The target was a nuclear transport factor 2 family protein from Pseudomonadota: MSNTTTAVDLLRRSLDRFLAKDMKGWTDLCAEDIVAEFPFAPPGSPTRIEGRPALYDYLRNYPEAIDIRSLPTLRAYCTEDPNVAIAEWSASGLVVSNGNPYDMSYATFVTFRDGLIVNYREYWNPQVFLKAMGAAGF

The starting antibody Fv, with each chain numbered sequentially, was: VH: EVQLVQSGAEVKKPGASVKVSCKASGYLSWNAWIHWVRQAPGQGLEWIGGILYGFRMAVYRRKFQGRVTMTADTSTSTVYMELSSLRSEDTAVYYCARQKRGGRFGVWGQGTLVTVSS VL: DVQVTQSPSSLSASVGDRVTITCRSSQSIYNENLGYLFSWYLHKPGKAPQLLIYEASKRASGVPDRFSGSGSGTDFTLTISSLQPEDFATYYCMQAGSSTSTFGQGTKVEIK

Predicted starting complex, target first:
């Protein structure tokens, strides 16, 4: 119960830092050997990032491109492993360059080790992202 | 503040291709847009297209569709614009520019003169 | 496709004059979050274009107070309240779209 609650609590903390645009604070929740995965990333974009420094470089300028203003939904799930949490969540905001709305749904799988995120796997729709950025031929 | 440094002037014959480079002097975000704009002699500024840098996804002005290709090399922080089937009216100074909030082109390269002559 | 018509194509002015340049977009494009994505640039031969105004009315960093932008709907204006020697140049407006951009034809401001 407490270990499961701790995993979900750490996941919620990560989302709070994301909403606050605190990317350094977000990566401070990660182990130095963090592996982050983005299996649906569009071609040319990383599907796997290893290490906290590389992950911070990937994330640090995200708020300059996408201004997230709210996280309208969050459903977190405990698993039989107290160190694994799953969340379905959403973000709402705008693309800074063009003002297009950005509305994205995520599925996120997080594994903790010693109170730090050691694996982070996040699924999101690349067509929604590319359309919002003005890059998609839809 | 990121600076954009472009490759040197080119002289080409009609029907050839030219590839102009634009190197960022610092960190360039994966989701940055780099645009290409040209000015032919006696003409105004003309937008050619743009590339979403880290995602390597480009959008071109319809006039140039089929003749222009934009690419990026994230290991060298460089974007490229290649224009094929060159004509004399493609003689121009070619600029790269970084798009910022509100769609503004806040940072520009120094320009690259491309001359197309027989 | 969005077209942007700029006028006048050229003008002659003296140091100290008030100068007004206008642009008209073929479509009224308003972004609920950022307003009008309309910008103004100064361009001199041999130099890169320089951003003056963005989001219709915001001055870029380092741009003197004599430059101002205004407008709404399809009509936008750049005003130079008191022309200085360094202001003789060609001026361009630009309408930003979702991923595309359209420049006006330019206004050459010449010494008189």
């Amino acid at each position: 119960m407490s270990n499961t609650t701790t995993a979900v609590d750490l996941l919620r903390r990560s989302l709070d830092r994301f909403l606050a645009k605190d990317m350094k604070g977000w990566t401070d929740l990660c182990a130095e050997d963090i592996v982050a995965e983005f299996p649906f990333a569009p071609p040319g974009s990383p599907t796997r990032i290893e290490g906290r420094p590389a992950l911070y470089d990937y994330l640090r300028n995200y708020p300059e491109a996408i201004d997230i203003r709210s996280l309208p939904t969050l459903r977190a799930y405990c698993t039989e492993d107290p160190n694994v949490a799953i969340a379905e969540w959403s973000a709402s905001g705008l693309v800074v360059s063009n003002g297009n709305p950005y509305d994205m749904s995520y599925a996120t799988f997080v594994t903790f080790r010693d109170g730090l995120i050691v694996n982070y796997r996040e699924y999101w729709n690349p067509q929604v992202f590319l359309k919002a950025m003005g890059a998609a031929g839809f | 503040e990121v600076q954009l440094v472009q490759s040197g002037a080119e002289v080409k014959k009609p029907g050839a291709s030219v590839k102009v480079s634009c190197k960022a002097s610092g960190y360039l975000s994966w989701n940055a847009w780099i645009h290409w704009v040209r000015q032919a002699p006696g003409q105004g500024l003309e937008w050619i297209g743009g590339i979403l840098y880290g995602f390597r996804m480009a959008v071109y002005r319809r006039k140039f569709q089929g003749r222009v290709t934009m690419t990026a090399d994230t290991s060298t922080s460089t974007v490229y614009m290649e224009l094929s089937s060159l004509r004399s009216e493609d003689t121009a100074v070619y600029y790269c520019a970084r798009q910022k909030r509100g769609g503004r082109f806040g940072v520009w390269g120094q320009g690259t003169l491309v001359t197309v002559s027989s | 496709d969005v077209q942007v018509t700029q006028s006048p194509s050229s003008l002659s002015a003296s140091v100290g004059d008030r100068v007004t340049i206008t642009c008209r977009s073929s479509q009224s494009i308003y972004n609920e979050n950022l307003g009008y994505l309309f910008s103004w640039y100064l361009h001199k031969p041999g130099k890169a274009p320089q951003l003056l105004i963005y989001e219709a009315s915001k001055r870029a960093s380092g741009v003197p107070d004599r430059f101002s932008g205004s407008g709404s709907g399809t009509d936008f204006t750049l005003t130079i309240s008191s022309l200085q020697p360094e202001d003789f140049a060609t001026y361009y407006c630009m309408q930003a779209g979702s991923s595309t951009s359209t420049f006006g034809q330019g206004t050459k401001v010449e010494i008189k």

All structures and effects on binding described here were computed rather than measured.

The first variant carried heavy-chain N31F in CDR-H1 and was predicted to improve binding greatly. The asparagine had rested against target A65 alone, whereas the phenylalanine kept that contact and also reached target Y62 and F129. These helical residues offered a largely nonpolar surface, which probably suited an aromatic ring better than a short, polar amide. This variant became the parent.

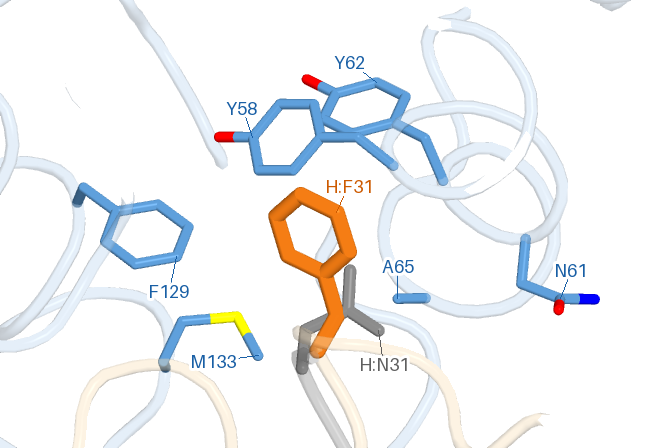
Heavy-chain N31F is shown with the old side chain in gray, the new one in orange and target residues, including Y62, A65 and F129, in blue. In every panel, a dashed line is a polar contact in that particular model; the text goes by what most predictions agree on, which may be fewer bonds.

Light-chain L34N, in CDR-L1, was strongly disfavored by the calculation. Leucine had lain against target G99, but asparagine only grazed target V96. Hydrogen bonds from light-chain N31 to the target G99 backbone and from light-chain S98 to target N100 also disappeared, and a new salt bridge between light-chain E32 and target R69 did not compensate. The leucine, which may have helped seat its loop on the target, was retained.

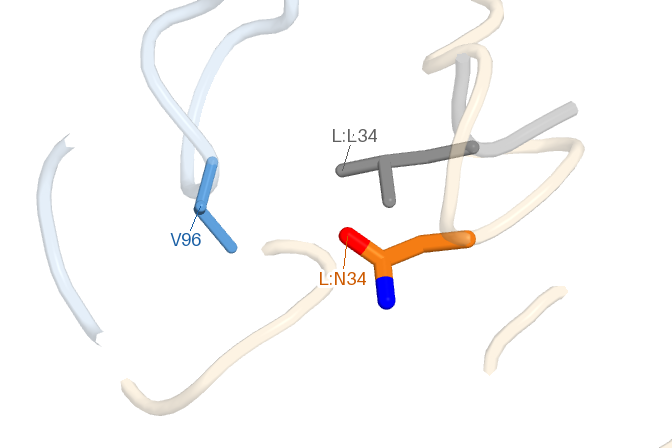
Light-chain L34N is shown near target V96, with the old binder overlaid on the new pose.

With heavy-chain R101L in CDR-H3, the antibody was far less likely to bind, by the model. Leucine preserved the arginine's contact with target V96 and added one with target E64. However, the backbone hydrogen bond between heavy-chain G102 and target V96 was lost, as was the bond from light-chain S98 to target N100. A branched, nonpolar side chain may have been a poor neighbor for the acidic E64 or may have shifted the loop. The parent kept its arginine.

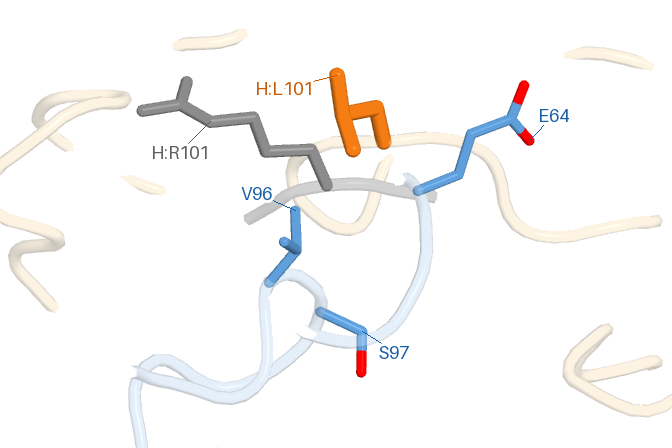
Heavy-chain R101L is shown beside target E64, V96 and S97.

Heavy-chain G103S, further along CDR-H3, left predicted binding about the same. Serine maintained the backbone-to-backbone hydrogen bond with target S97 and added a bond from its hydroxyl to that backbone. Heavy-chain Q99 also gained a bond to target S97, and light-chain L34 met target N98. In exchange, heavy-chain G102 lost its bond to target V96, and light-chain S98 lost its bonds to target N98 and N100. The gains and losses apparently canceled, and the replacement was not carried forward.

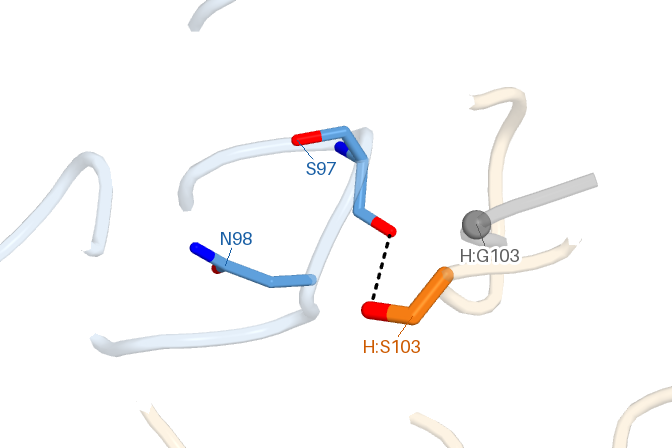
Heavy-chain G103S is shown with target S97 and N98.

The calculation favored heavy-chain W30Y in CDR-H1. Tyrosine sat against target P46 and Y58, just as tryptophan had, so the contacts alone did not explain the gain. Proline and tyrosine are both good partners for an aromatic ring, and the smaller ring may simply have fitted them more comfortably. This variant became the parent, with heavy-chain N31F still in place.

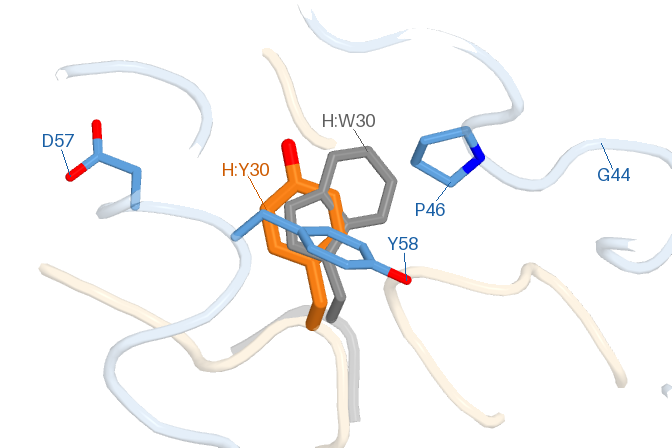
Heavy-chain W30Y is shown among target G44, P46, D57 and Y58.

Heavy-chain G102A, in CDR-H3, was predicted to impair binding. The glycine backbone had hydrogen-bonded to that of target V96, while the alanine backbone bonded to target S97 instead. Both the alanine and light-chain L34 came into contact with target N98. Elsewhere, heavy-chain W33, F55 and Q99 lost their packing against target M133, P42 and S97, respectively. These scattered losses suggested a shift in how the heavy chain sat in this variant, and the parent was left unchanged.

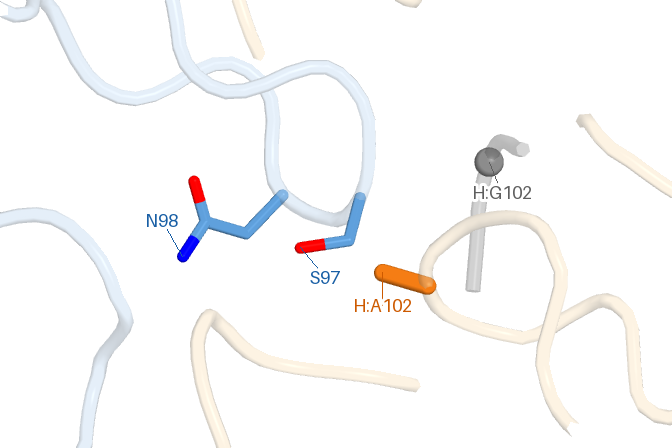
Heavy-chain G102A is shown near target S97 and N98, with the old binder overlaid on the new pose.

The CDR-H3 replacement heavy-chain G103E was predicted to diminish binding sharply. Glycine had made a backbone hydrogen bond with target S97, whereas glutamate found no consistent partner. Heavy-chain Q99 picked up a bond to the target S97 backbone, but light-chain S98 lost its bond to target N100. Because serine had been tolerated here, the likelier problem was the length or charge of glutamate rather than a strict need for glycine. The variant was set aside.

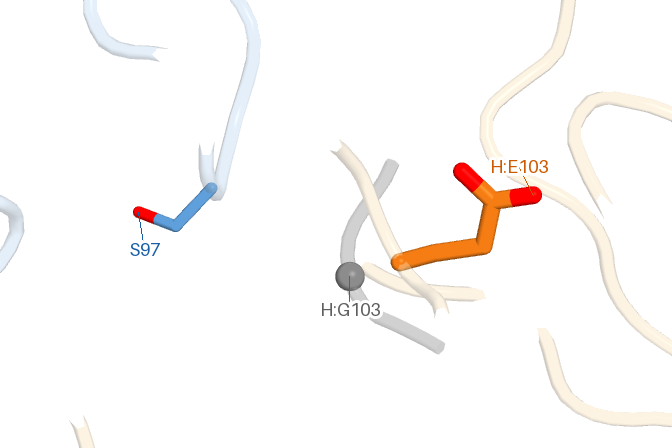
Heavy-chain G103E is shown with target S97.

Light-chain N31H, in CDR-L1, was neither favored nor disfavored by the calculation. Histidine reproduced the asparagine's hydrogen bonds to the backbone of target N98 and G99 and likewise rested on G99. Both side chains are fairly compact and can donate hydrogen bonds, which probably made them interchangeable against this exposed backbone. Asparagine stayed in the parent.

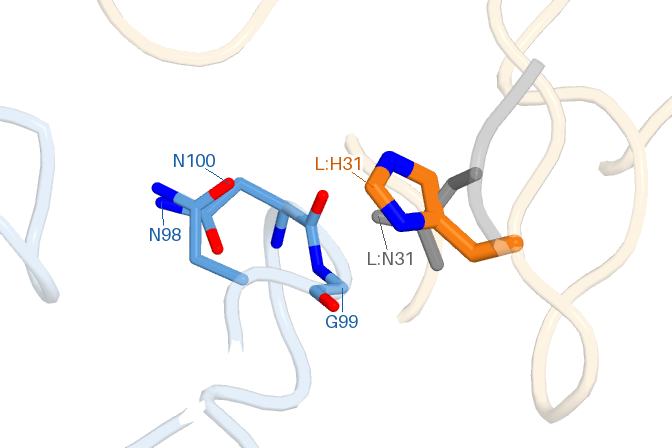
Light-chain N31H is shown beside target N98, G99 and N100.

A variant with heavy-chain Y27R in CDR-H1 was about as likely to bind as the parent, by the model. Tyrosine had hydrogen-bonded to the backbone of target D57 and lain along target R60 and N61. Arginine instead leaned on D57, formed a salt bridge with it and bonded to R60 through its own backbone. The charge pair seemed to be an even trade for aromatic packing along this helix, and tyrosine was kept.

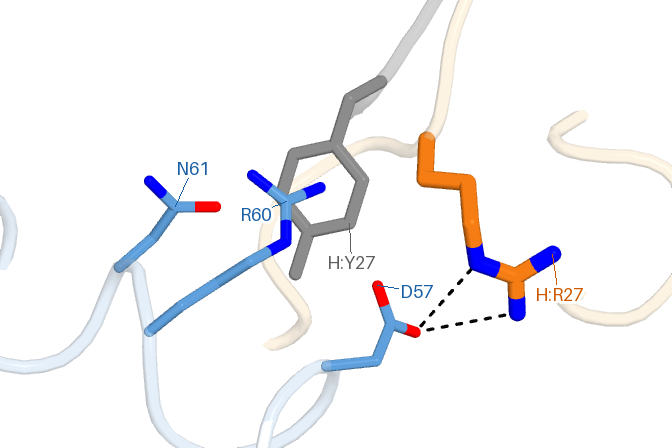
Heavy-chain Y27R is shown with target D57, R60 and N61.

Heavy-chain K100G, in CDR-H3, was predicted to boost binding. Neither lysine nor glycine did more than brush target S97, so direct contact did not account for the result. The contact gained lay elsewhere, in a hydrogen bond from light-chain S99 to the backbone of target G134. Removing a long, charged side chain with little role at the interface may have let the surrounding loops settle. The replacement joined heavy-chain N31F and W30Y in the parent.

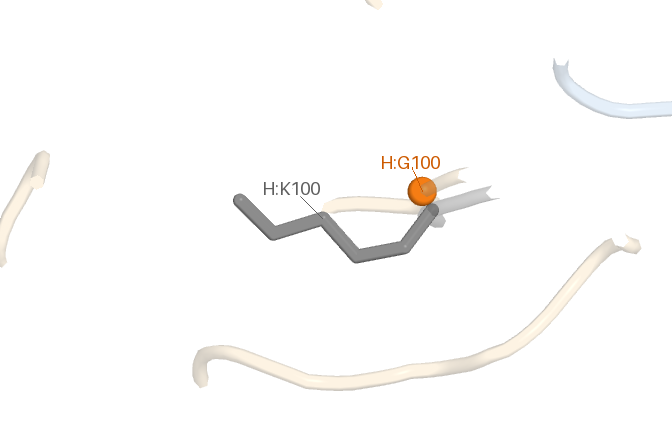
Heavy-chain K100G is shown with no target residue near enough to be drawn.

The calculation strongly disfavored light-chain N31W in CDR-L1. Tryptophan kept the hydrogen bond to the target N98 backbone and spread its packing from target G99 onto N100 and P101, but neither it nor light-chain N33 still bonded to the G99 backbone. Heavy-chain G102 also lost a backbone bond that it had made with target S97 in this parent. New contacts of heavy-chain F55 with target Y58 and heavy-chain M57 with target F138 did not offset these losses. Given the tolerance for histidine, the indole was probably too bulky to preserve the local hydrogen bonding, and it was not adopted.

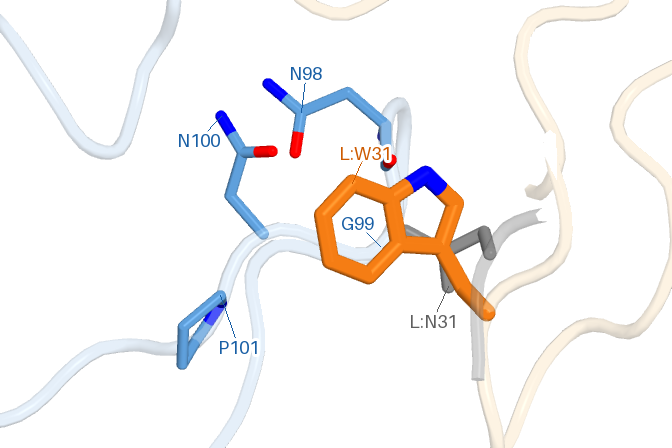
Light-chain N31W is shown along target N98, G99, N100 and P101.

Heavy-chain Y30V, in CDR-H1, made the antibody less likely to bind, by the model. Valine still touched target Y58 but no longer reached target P46. Heavy-chain Y27 and L52 also lost their packing against target R60 and F129, respectively, although heavy-chain R56 and M57 gained packing against target G44 and F138. Together with the tryptophan result, this suggested that a single aromatic ring gave enough reach without excess bulk. Tyrosine remained.

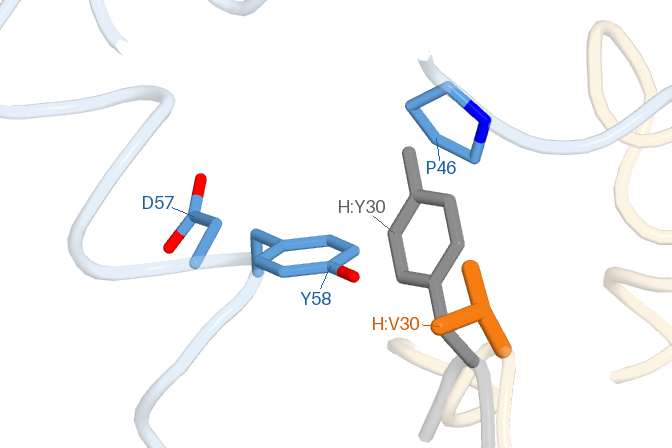
Heavy-chain Y30V is shown with target P46, D57 and Y58.

The next variant combined heavy-chain M57T in CDR-H2 with heavy-chain G102A in CDR-H3, and the pair was predicted to improve binding. Threonine held the methionine's contact with target L130 and added target A135. Alanine kept the backbone bond to target V96 but gave up the one to S97. Heavy-chain F55 reached target Y58, light-chain L34 reached target L94, and light-chain N33 exchanged its bond to the target G99 backbone for one to target R69. Light-chain N31 lost its bond to the target N98 backbone. G102A alone had been disfavored, but in a parent that still had heavy-chain K100, and M57T was never tested alone, so neither replacement could be given the credit. Both were carried forward.

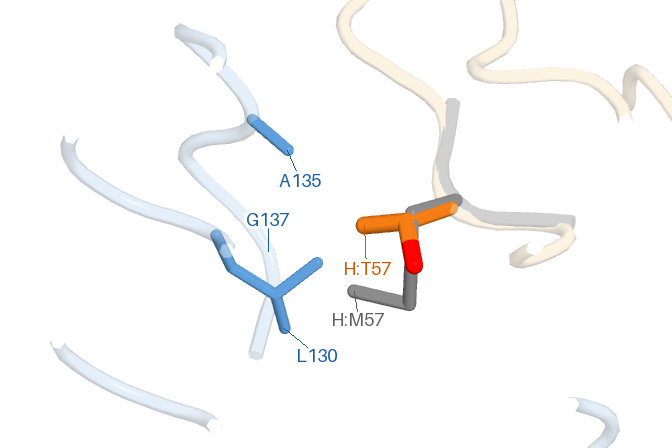
Heavy-chain M57T is shown near target L130, A135 and G137.

Heavy-chain V59K, in CDR-H2, made no appreciable difference to predicted binding. Valine had nestled against target A135 and A136, whereas lysine hydrogen-bonded to the backbone of target G134. Light-chain L34 gained contact with target N98, but light-chain S99 no longer lay against target G134, and the bonds from light-chain N33 to target R69 and light-chain S98 to target N98 were lost. This target loop appeared to accept either nonpolar packing or a polar bond to its backbone. Valine was kept.

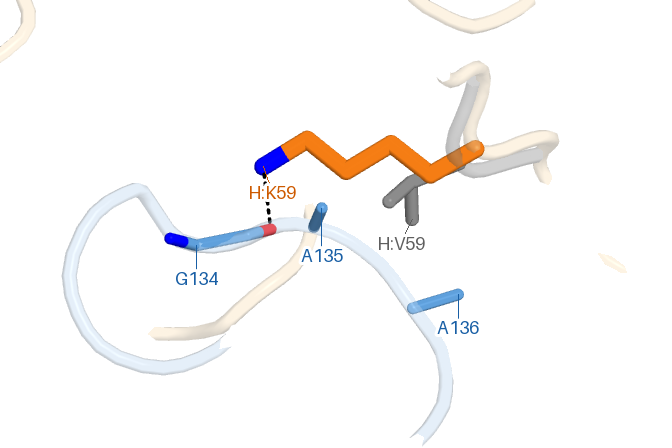
Heavy-chain V59K is shown beside target G134, A135 and A136.

The best design overall carried heavy-chain W30Y, N31F, M57T, K100G and G102A with an unchanged light chain, and by the model it was far more likely to bind than the starting antibody. Its interface was predicted with confidence, and its sequence was: VH: EVQLVQSGAEVKKPGASVKVSCKASGYLSYFAWIHWVRQAPGQGLEWIGGILYGFRTAVYRRKFQGRVTMTADTSTSTVYMELSSLRSEDTAVYYCARQGRAGRFGVWGQGTLVTVSS VL: DVQVTQSPSSLSASVGDRVTITCRSSQSIYNENLGYLFSWYLHKPGKAPQLLIYEASKRASGVPDRFSGSGSGTDFTLTISSLQPEDFATYYCMQAGSSTSTFGQGTKVEIK

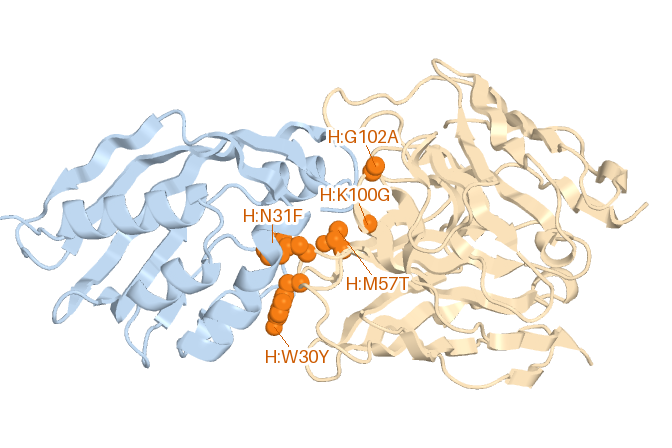
The whole final complex is shown with the target in pale blue, the binder in pale orange and the side chains that differ from the start as orange spheres.

Overall, the predictions favored aromatic coverage of the target's nonpolar surface. The clearest case was phenylalanine at heavy-chain 31, which lay against target Y58, Y62, A65 and F129 in the best design. At heavy-chain 30, facing target P46 and Y58, tyrosine was preferred to both the larger tryptophan and the shorter valine. Heavy-chain W33, L52 and F55 extended this coverage around target F129 and M133, although they were never varied. Heavy-chain 27 and 59 were more permissive, accepting arginine and lysine, respectively, without predicted gain.

Along the target stretch from V96 to N100, the predictions favored side chains that left room for backbone hydrogen bonds. That meant glycine or serine at heavy-chain 103 and asparagine or histidine at light-chain 31, supported by arginine at heavy-chain 101 and leucine at light-chain 34. Glycine was preferred to lysine at heavy-chain 100, and alanine at heavy-chain 102 was favored only in a design that also had heavy-chain G100 and T57. The replacements most strongly disfavored all faced this stretch: leucine at heavy-chain 101, glutamate at heavy-chain 103, tryptophan at light-chain 31 and asparagine at light-chain 34. Each gained a contact somewhere but lost hydrogen bonding to the target backbone, so the predictions argued against adding contacts there at the expense of the existing fit.